Nanobody substitutions against a sigma-70 region 2 domain-containing protein

The surface this nanobody covers is largely helical, with hydrophobic side chains lying among charged and polar ones. It belongs to an RNA polymerase sigma-70 region 2 domain-containing protein from unclassified Gemmatimonadota. All structures and binding effects here are computational predictions, with no experimental measurements behind them.

Target sequence: MIERLVQHDSTALVELERRHRGSLYAQAYGILMDSNLAERVVRDVFAQLWYAAARFVGSSTPLRSLRAMATELARAELALRDVRMPRR

Starting nanobody: EVQLVESGGGLVQAGGSLRLSCAASGSLLNVLVVGWYRQAPGKQRVVVASILTSGRTGYSNSVKGRFTISRDNAKNTVYLQMNSLKPEDTAVYYCWLRLFGGGDYWGQGTQVTVSS

Here is the predicted structure of the unmutated complex.
């Protein structure tokens, strides 16, 4: 599947998104507790996958790699909200 | 491995503006988050502004409404536009980024001095 993305096969991206979007949303929502930010994280996962597919060649299953990205993006969104708090 | 080079610091009067630049040695497309920190004399380094790969931004309350972070992926450069500068903004400003999959990288810093 990832190899097809490296070959710029957009049908592979559509299939991965359809297959995994729901579980990625649930994972991002569990971190963010915000539906709009969780949806943004899911979109950003697939955008990053499309533009950087070669980075994932030789990784474990596609789902595990997608979940890692979703977690990183969700935590970055959460940290963005914390930037707005003054530090002592 | 990424190298970051800040520029645009200097001396400016209160109420003035500066634009800081951070040139990255590699593509910003694999960047999870990039931001600006500052360290005033005798203080800890603190976050000023961040921008995510999505383009979403966050600002500390002390700079919100006055500073704007942006990025230009074609130039692999991140900017901090600083308006309405105050003496308390005097600090060394550091560019920082984190890649997907880990890895944090820091610039060497650029001095900003705001005189009254």
């Amino acid at each position: 599947m990832i190899e097809r993305l490296v070959q710029h096969d957009s049908t592979a991206l559509v299939e991965l998104e359809r297959r995994h979007r729901g579980s990625l949303y649930a994972q991002a929502y569990g971190i963010l507790m915000d539906s709009n930010l969780a949806e943004r994280v899911v979109r950003d996962v697939f955008a990053q996958l499309w533009y950087a597919a070669a980075r994932f060649v030789g990784s474990s299953t596609p789902l595990r790699s997608l979940r890692a990205m979703a977690t990183e993006l969700a935590r970055a969104e959460l940290a963005l909200r914390d930037v707005r708090m003054p530090r002592r | 491995e990424v190298q970051l080079v800040e520029s645009g610091g200097g001396l400016v009067q209160a109420g003035g503006s500066l634009r800081l630049s951070c040139a990255a040695s590699g593509s910003l497309l694999n960047v999870l988050v990039v931001g600006w920190y500052r360290q005033a004399p005798g203080k800890q380094r603190v976050v000023v502004a961040s921008i995510l790969t999505s383009g979403r931004t966050g600002y500390s309350n002390s700079v919100k409404g006055r500073f704007t972070i942006s990025r230009d992926n074609a130039k692999n450069t991140v900017y901090l536009q600083m308006n309405s500068l105050k003496p308390e903004d005097t600090a060394v400003y550091y560019c920082w980024l984190r890649l997907f999959g880990g890895g944090d990288y820091w610039g060497q810093g650029t001095q900003v001095t705001v005189s009254s």

Numbering is sequential along each chain and follows no antibody scheme. Every substitution is made in the binder, and each round starts from and is compared with the running best.

Round 1 makes Arg56Ser in CDR2, a large predicted loss. The arginine forms a salt bridge with target Glu77 and lies against target Arg40, despite the like charges of Arg40 and Arg84 nearby. Serine hardly reaches Arg40 or Glu77, so the salt bridge seems to go without an adequate replacement.

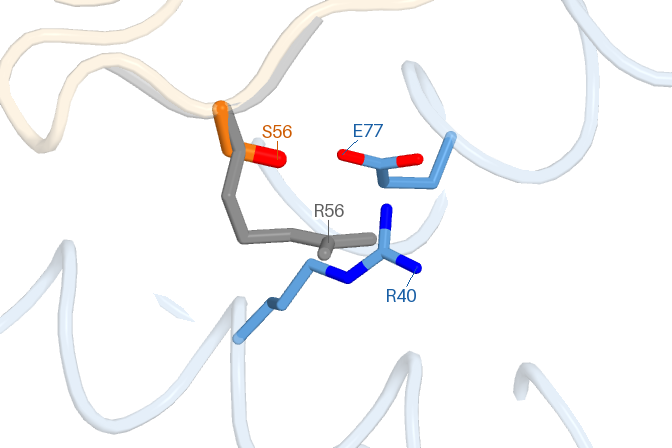
Arg56Ser with the old binder laid onto the new pose, showing the old side chain in gray, the new in orange and target Arg40 and Glu77 in blue. These views use one predicted model apiece and draw its polar contacts as dashes; the text follows the consensus of the predictions, so the two can differ.

Round 2 combines Thr53Ser, Ser54Thr and Arg56Ser in CDR2, and predicted binding is improved. Positions 53 and 54 previously only graze the target. Now Ser53 hydrogen-bonds to target Asp44, while Thr54 rests against target Arg40, Asp44 and Leu73 and bonds to Glu77. This time Ser56 replaces the salt bridge with hydrogen bonds to target Arg40 and Glu77. Hydroxyls can both donate and accept hydrogen bonds, which may suit this patch of mixed charge, though Ser56 appears to depend on its neighbours. All three substitutions are carried forward.

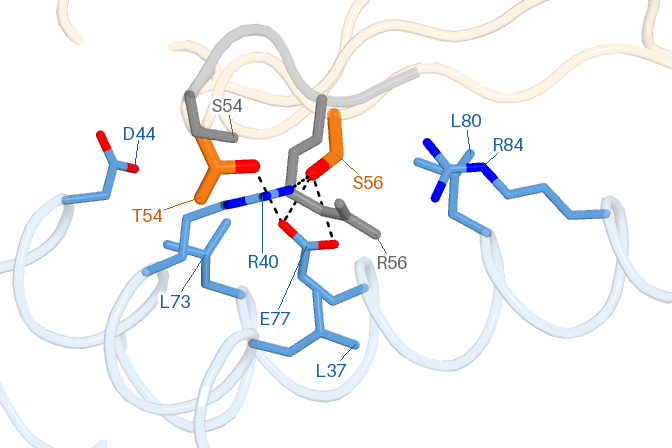
Arg56Ser and Ser54Thr with target Arg40, Asp44, Leu73 and Glu77.

Round 3 tries Gly101Tyr in CDR3, which is predicted to diminish binding. Glycine's backbone hydrogen bond to target Glu72 gives way to tyrosine packing against target Phe56 and Met69. The binder shifts and loses a bond to target Arg84, suggesting that accommodating the ring costs more than it returns.

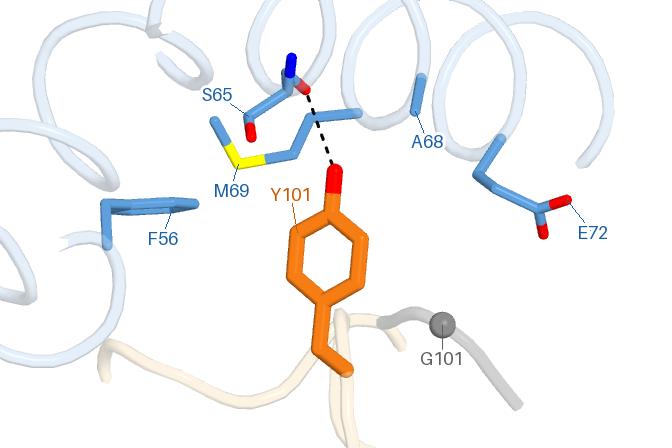
Gly101Tyr near target Phe56, Met69 and Glu72.

Round 4 makes Asn30Leu in CDR1, a predicted gain. Asparagine touches and hydrogen-bonds to target Arg55, whereas leucine lies against target Ala52, Arg55, Phe56 and Met69. Covering this mostly nonpolar patch plausibly outweighs losing that bond and another from the binder's Leu29 backbone to target Gln48. Leu30 joins the running best.

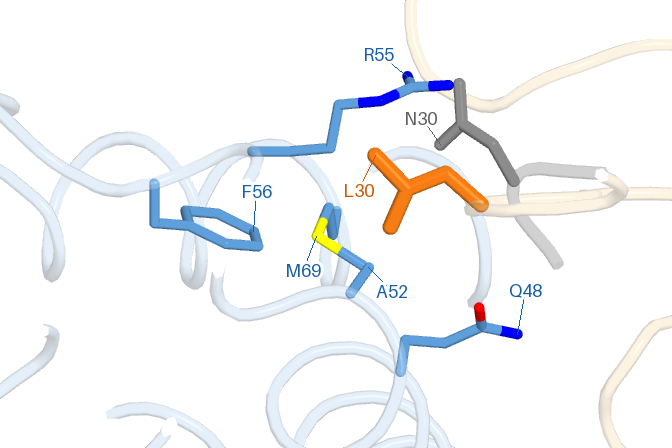
Asn30Leu among target Ala52, Arg55, Phe56 and Met69.

Round 5 tests Thr54Gly, and predicted binding is sharply reduced. Threonine bonds to target Glu77 and, through its backbone, to Arg40, while touching Asp44 and Leu73. Glycine offers only a backbone bond to target Asp44, in a shifted pose. The missing side chain and a more flexible loop may both contribute.

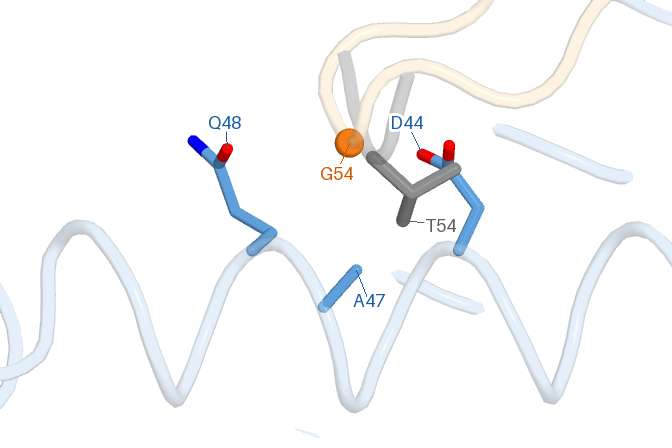
Thr54Gly near target Asp44 and Gln48, with the old binder laid onto the new pose.

Round 6 pairs Thr57Ile in CDR2 with Leu99Lys in CDR3 and is predicted to boost binding. Position 57 goes from brushing target Leu80 to making a backbone hydrogen bond with target Arg84, whose own backbone gains a bond from the binder's framework Lys64. Binder Ser53 adds a bond to target Gln48. Position 99 trades a faint contact with target Glu72 for a like charge near target Arg55, which hardly explains a gain. Neither substitution can be credited alone, and both are kept.

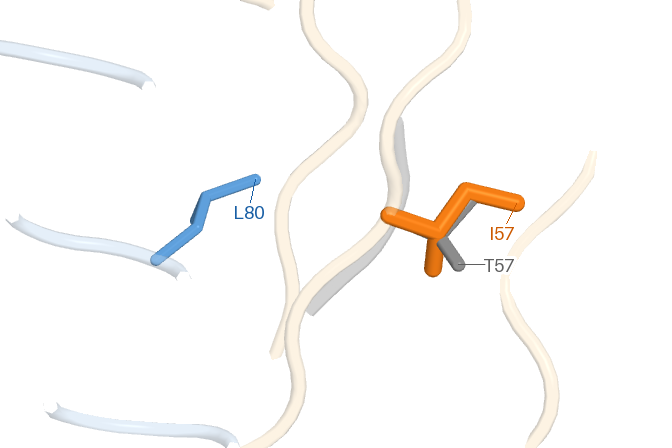
Thr57Ile beside target Leu80.

Round 7 brings Leu52Asn, Ser56Thr and Tyr59Arg into CDR2, for a large predicted loss. Leucine's packing against target Ala76, Glu77 and Leu80 becomes hydrogen bonding to Glu77 and the Ala76 backbone. Thr56 keeps serine's bonds, Arg59 finds no steady partner, and the bonds to target Arg84 disappear. Lost nonpolar cover is one possible cause.

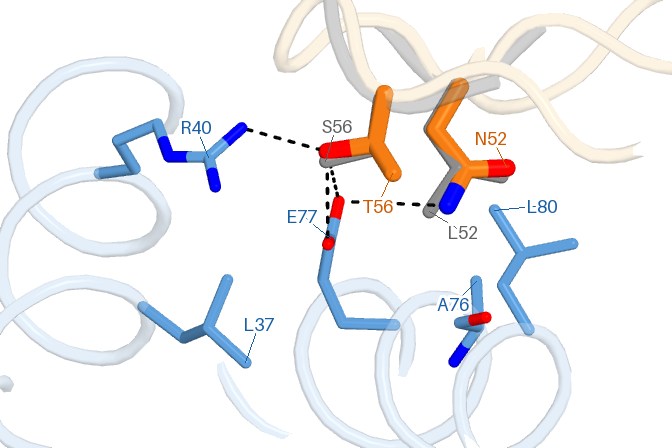
Ser56Thr and Leu52Asn with target Arg40, Ala76, Glu77 and Leu80.

Round 8 changes all three loops with Leu32His, Tyr59Met and Phe100Leu, and the variant is predicted to bind much more weakly. His32 retains target Glu72 and Leu73 but loses Met69, and Met59 has no stable contact. As the pose moves, position 100 leaves target Ser65 and Ala68 for Gln48, Glu72 and Leu73. The individual effects cannot be separated.

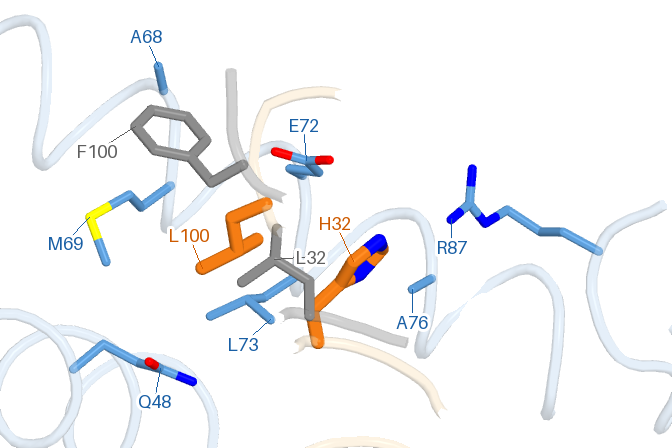
Phe100Leu and Leu32His with target Met69, Glu72 and Leu73.

Round 9 tries Gly55Gln in CDR2, leaving predicted binding essentially unchanged. Both residues only skim target Arg40, so the longer side chain apparently adds little. The running best keeps glycine.

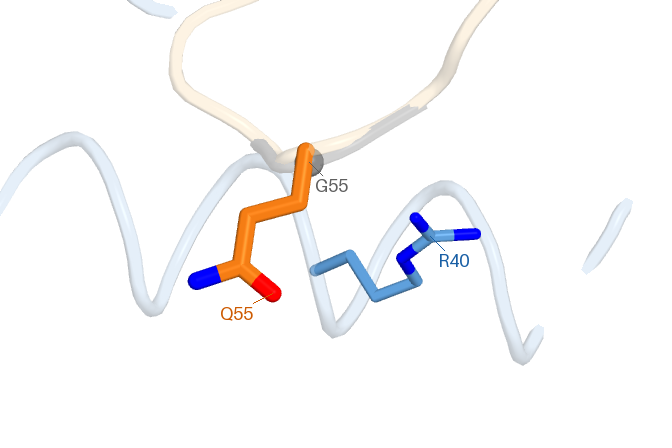
Gly55Gln beside target Arg40.

Round 10 restores starting residues with Leu30Asn, Thr54Ser and Ile57Thr, a large predicted loss. Position 30 gives up target Ala52 and Phe56, position 54 loses target Val41 while still bonding to Glu77, and position 57 loses its bond to target Arg84. The pose also moves. This supports the earlier substitutions as a group.

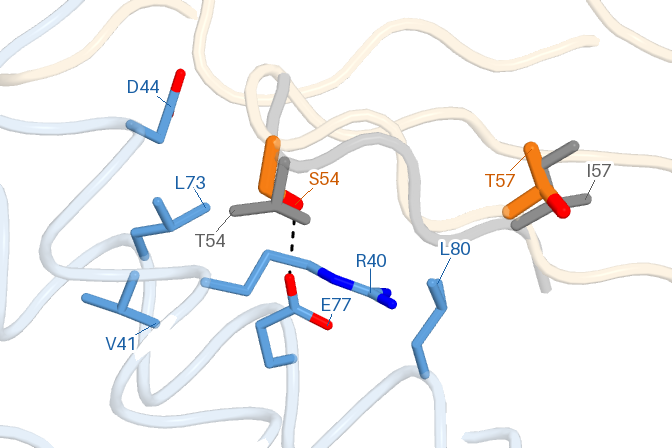
Thr54Ser and Ile57Thr with target Val41, Asp44, Glu77 and Leu80.

Round 11 combines Leu30Asp and Ser53Ala, and predicted binding is greatly reduced. Aspartate forms a salt bridge with target Arg55 but abandons leucine's packing, while alanine lacks the hydroxyl for bonding to target Asp44 and Gln48. The new charge pair seems too little to offset these losses.

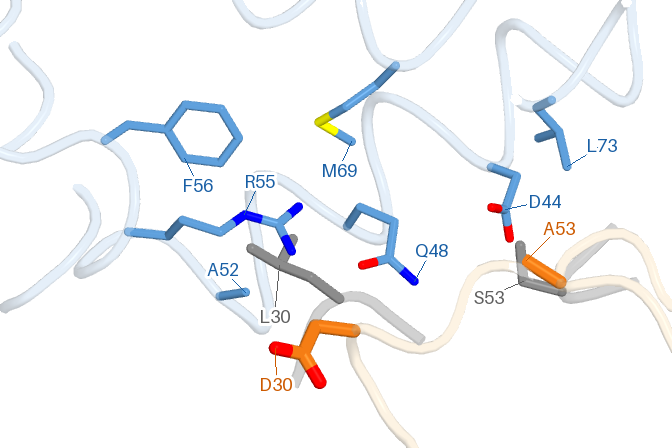
Leu30Asp and Ser53Ala with target Asp44, Gln48, Arg55 and Phe56.

Round 12 makes Leu52Tyr, which is predicted to diminish binding considerably. Tyrosine still meets target Ala76 and Leu80 but no longer Glu77, and binder Val31 and Ser53 lose their bonds to target Gln48. The larger ring may disturb how the neighbouring residues sit.

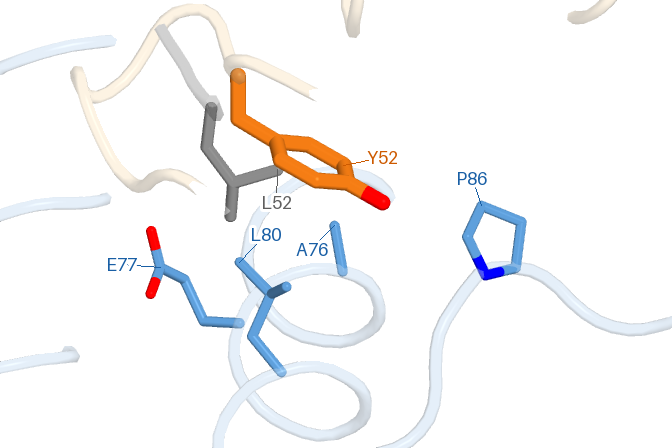
Leu52Tyr against target Ala76, Glu77 and Leu80.

Round 13 pairs Thr54Val with Ser56Arg and gives a large predicted loss. Valine resembles threonine in shape but has no hydroxyl, and of threonine's contacts it keeps only target Asp44. Arg56 regains its salt bridge to target Glu77 while placing positive charge beside target Arg40. The two hydroxyl residues appear to fit this patch better.

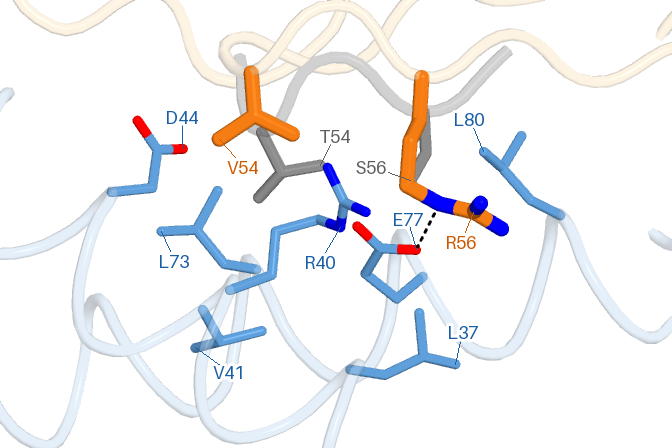
Ser56Arg and Thr54Val with target Arg40, Asp44 and Glu77.

Round 14 introduces Leu29Tyr and Val31Ala in CDR1 with Phe100Trp in CDR3, and the variant is predicted to bind far more weakly. Tyr29 firms up a light contact with target Tyr51 and gains a backbone bond to target Gln48, which position 31 loses. Trp100 leaves target Ser65 and Ala68, and binder Leu30 slips off target Ala52 and Phe56. The added bulk may be what displaces the binder.

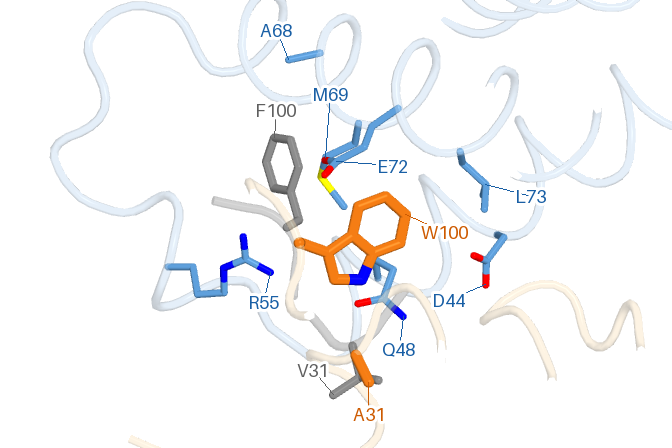
Phe100Trp and Val31Ala with target Gln48, Met69, Glu72 and Leu73.

Round 15 repeats Thr54Gly on the current running best, and predicted binding is reduced. A backbone bond to target Asp44 again replaces the bonds to Arg40 and Glu77, and contact with Val41 goes too. A loss in both backgrounds suggests that the threonine itself matters.

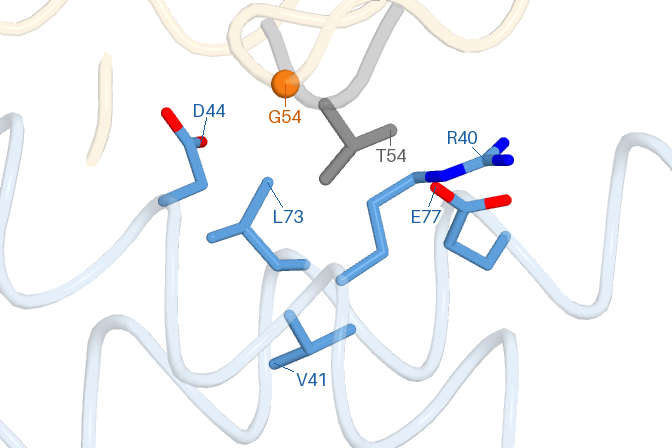
Thr54Gly with target Arg40, Val41, Asp44 and Glu77.

Round 16 tests Ser53Asp, a large predicted loss. The variant cannot be placed reliably on the target, so its contacts are unknown. Serine bonds to target Asp44 and Gln48, and a carboxylate in its place would probably be repelled by Asp44.

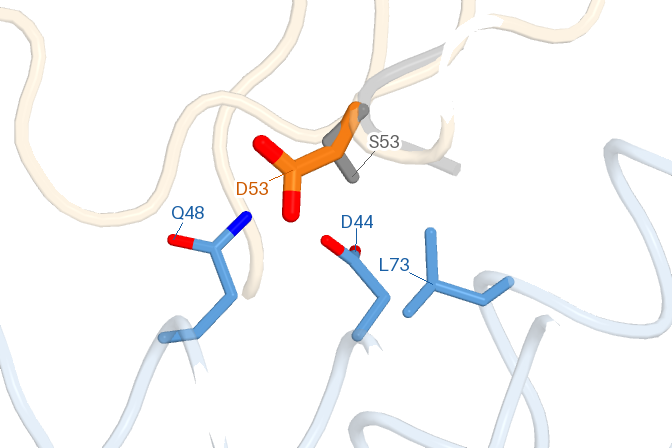
Ser53Asp laid onto the earlier design's pose, near target Asp44, Gln48 and Leu73.

Round 17 makes Leu30His and is predicted to diminish binding. Histidine lies against target Tyr51 instead of Ala52, Arg55 and Phe56, and hydrogen bonds to target Gln48 are lost. The more polar ring seems a poorer match for leucine's patch.

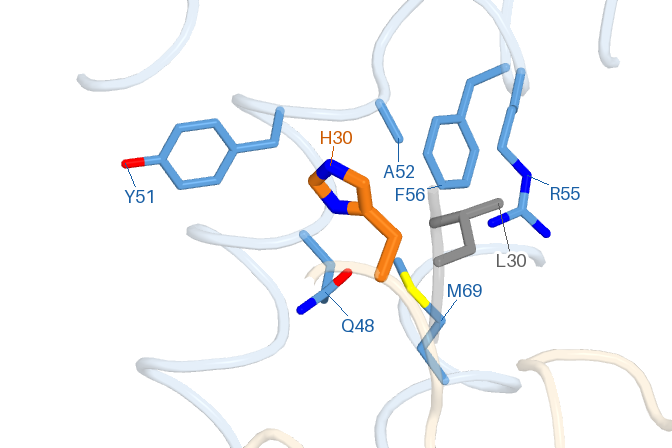
Leu30His with target Tyr51, Ala52, Arg55 and Phe56.

Round 18 combines Leu30Gly, Ile57Thr and Gly103Ala, and predicted binding is reduced. Gly30 exchanges leucine's packing for a backbone bond to target Gln48, Thr57 loses the bond to target Arg84, and the pose changes. CDR3 position 103 has no steady contact before or after, making the other two substitutions the likelier causes.

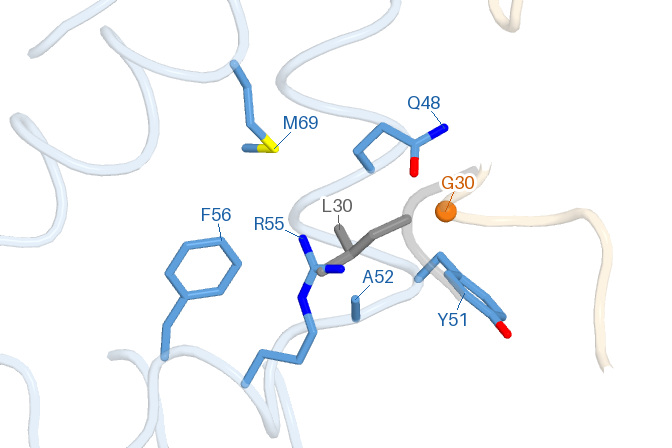
Leu30Gly with target Gln48, Ala52, Arg55 and Phe56.

Round 19 tries Leu32Met, Ser50Gln and Gly55Ser, with predicted binding about unchanged. Met32 keeps target Glu72 and Leu73 but loses Met69, Gln50 in CDR2 makes fuller contact with target Leu80, and Ser55 still only grazes target Arg40. Small gains and losses may cancel, and none of the three is kept.

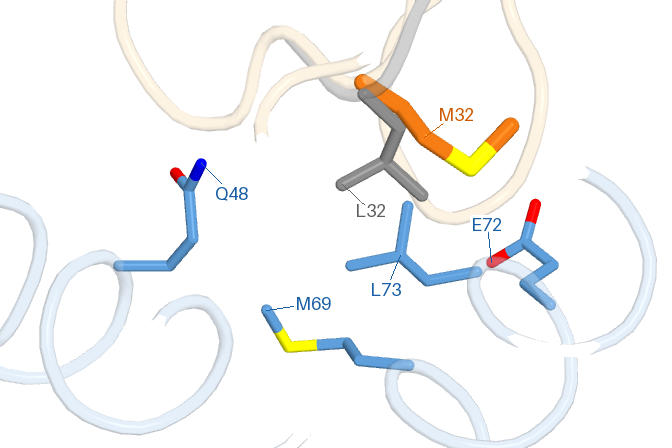
Leu32Met with target Met69, Glu72 and Leu73.

The best design overall comes from round 6 and carries Asn30Leu, Thr53Ser, Ser54Thr, Arg56Ser, Thr57Ile and Leu99Lys. It is predicted to bind much more tightly than the start, and its interface is modelled with confidence.

Final nanobody: EVQLVESGGGLVQAGGSLRLSCAASGSLLLVLVVGWYRQAPGKQRVVVASILSTGSIGYSNSVKGRFTISRDNAKNTVYLQMNSLKPEDTAVYYCWLRKFGGGDYWGQGTQVTVSS

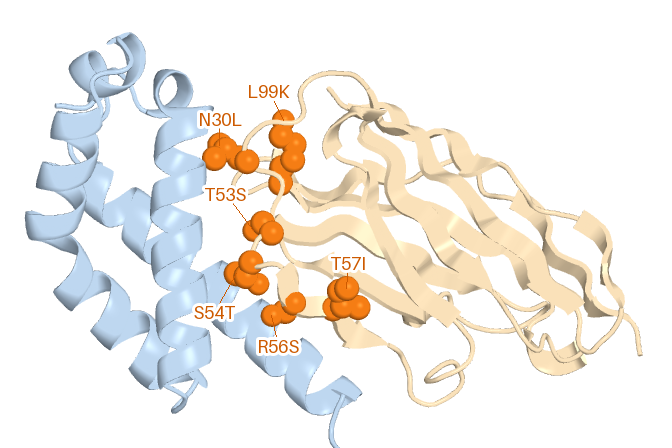
The final complex, with the target pale blue, the binder pale orange and side chains that differ from the start as orange spheres.

Against this target, the predictions favor small hydroxyl side chains in CDR2, flanked by nonpolar packing. Binder Ser53, Thr54 and Ser56 work as a set, hydrogen-bonding to target Arg40, Asp44, Gln48 and Glu77. Leucine suits binder position 30, over target Ala52, Arg55 and Phe56, and position 52, over target Ala76 and Leu80. Binder Leu32 and Phe100 cover the region around target Met69, and binder Ile57 and Lys64 hold target Arg84, although none of these four is tested alone.

The predictions disfavor a negative charge at binder position 53, glycine at 54, serine at 56 without the neighbouring substitutions, polar residues at 30, and tyrosine at 52 or 101. Position 55 appears tolerant. Variants that shift the binder's pose consistently show predicted losses, even when they add contacts.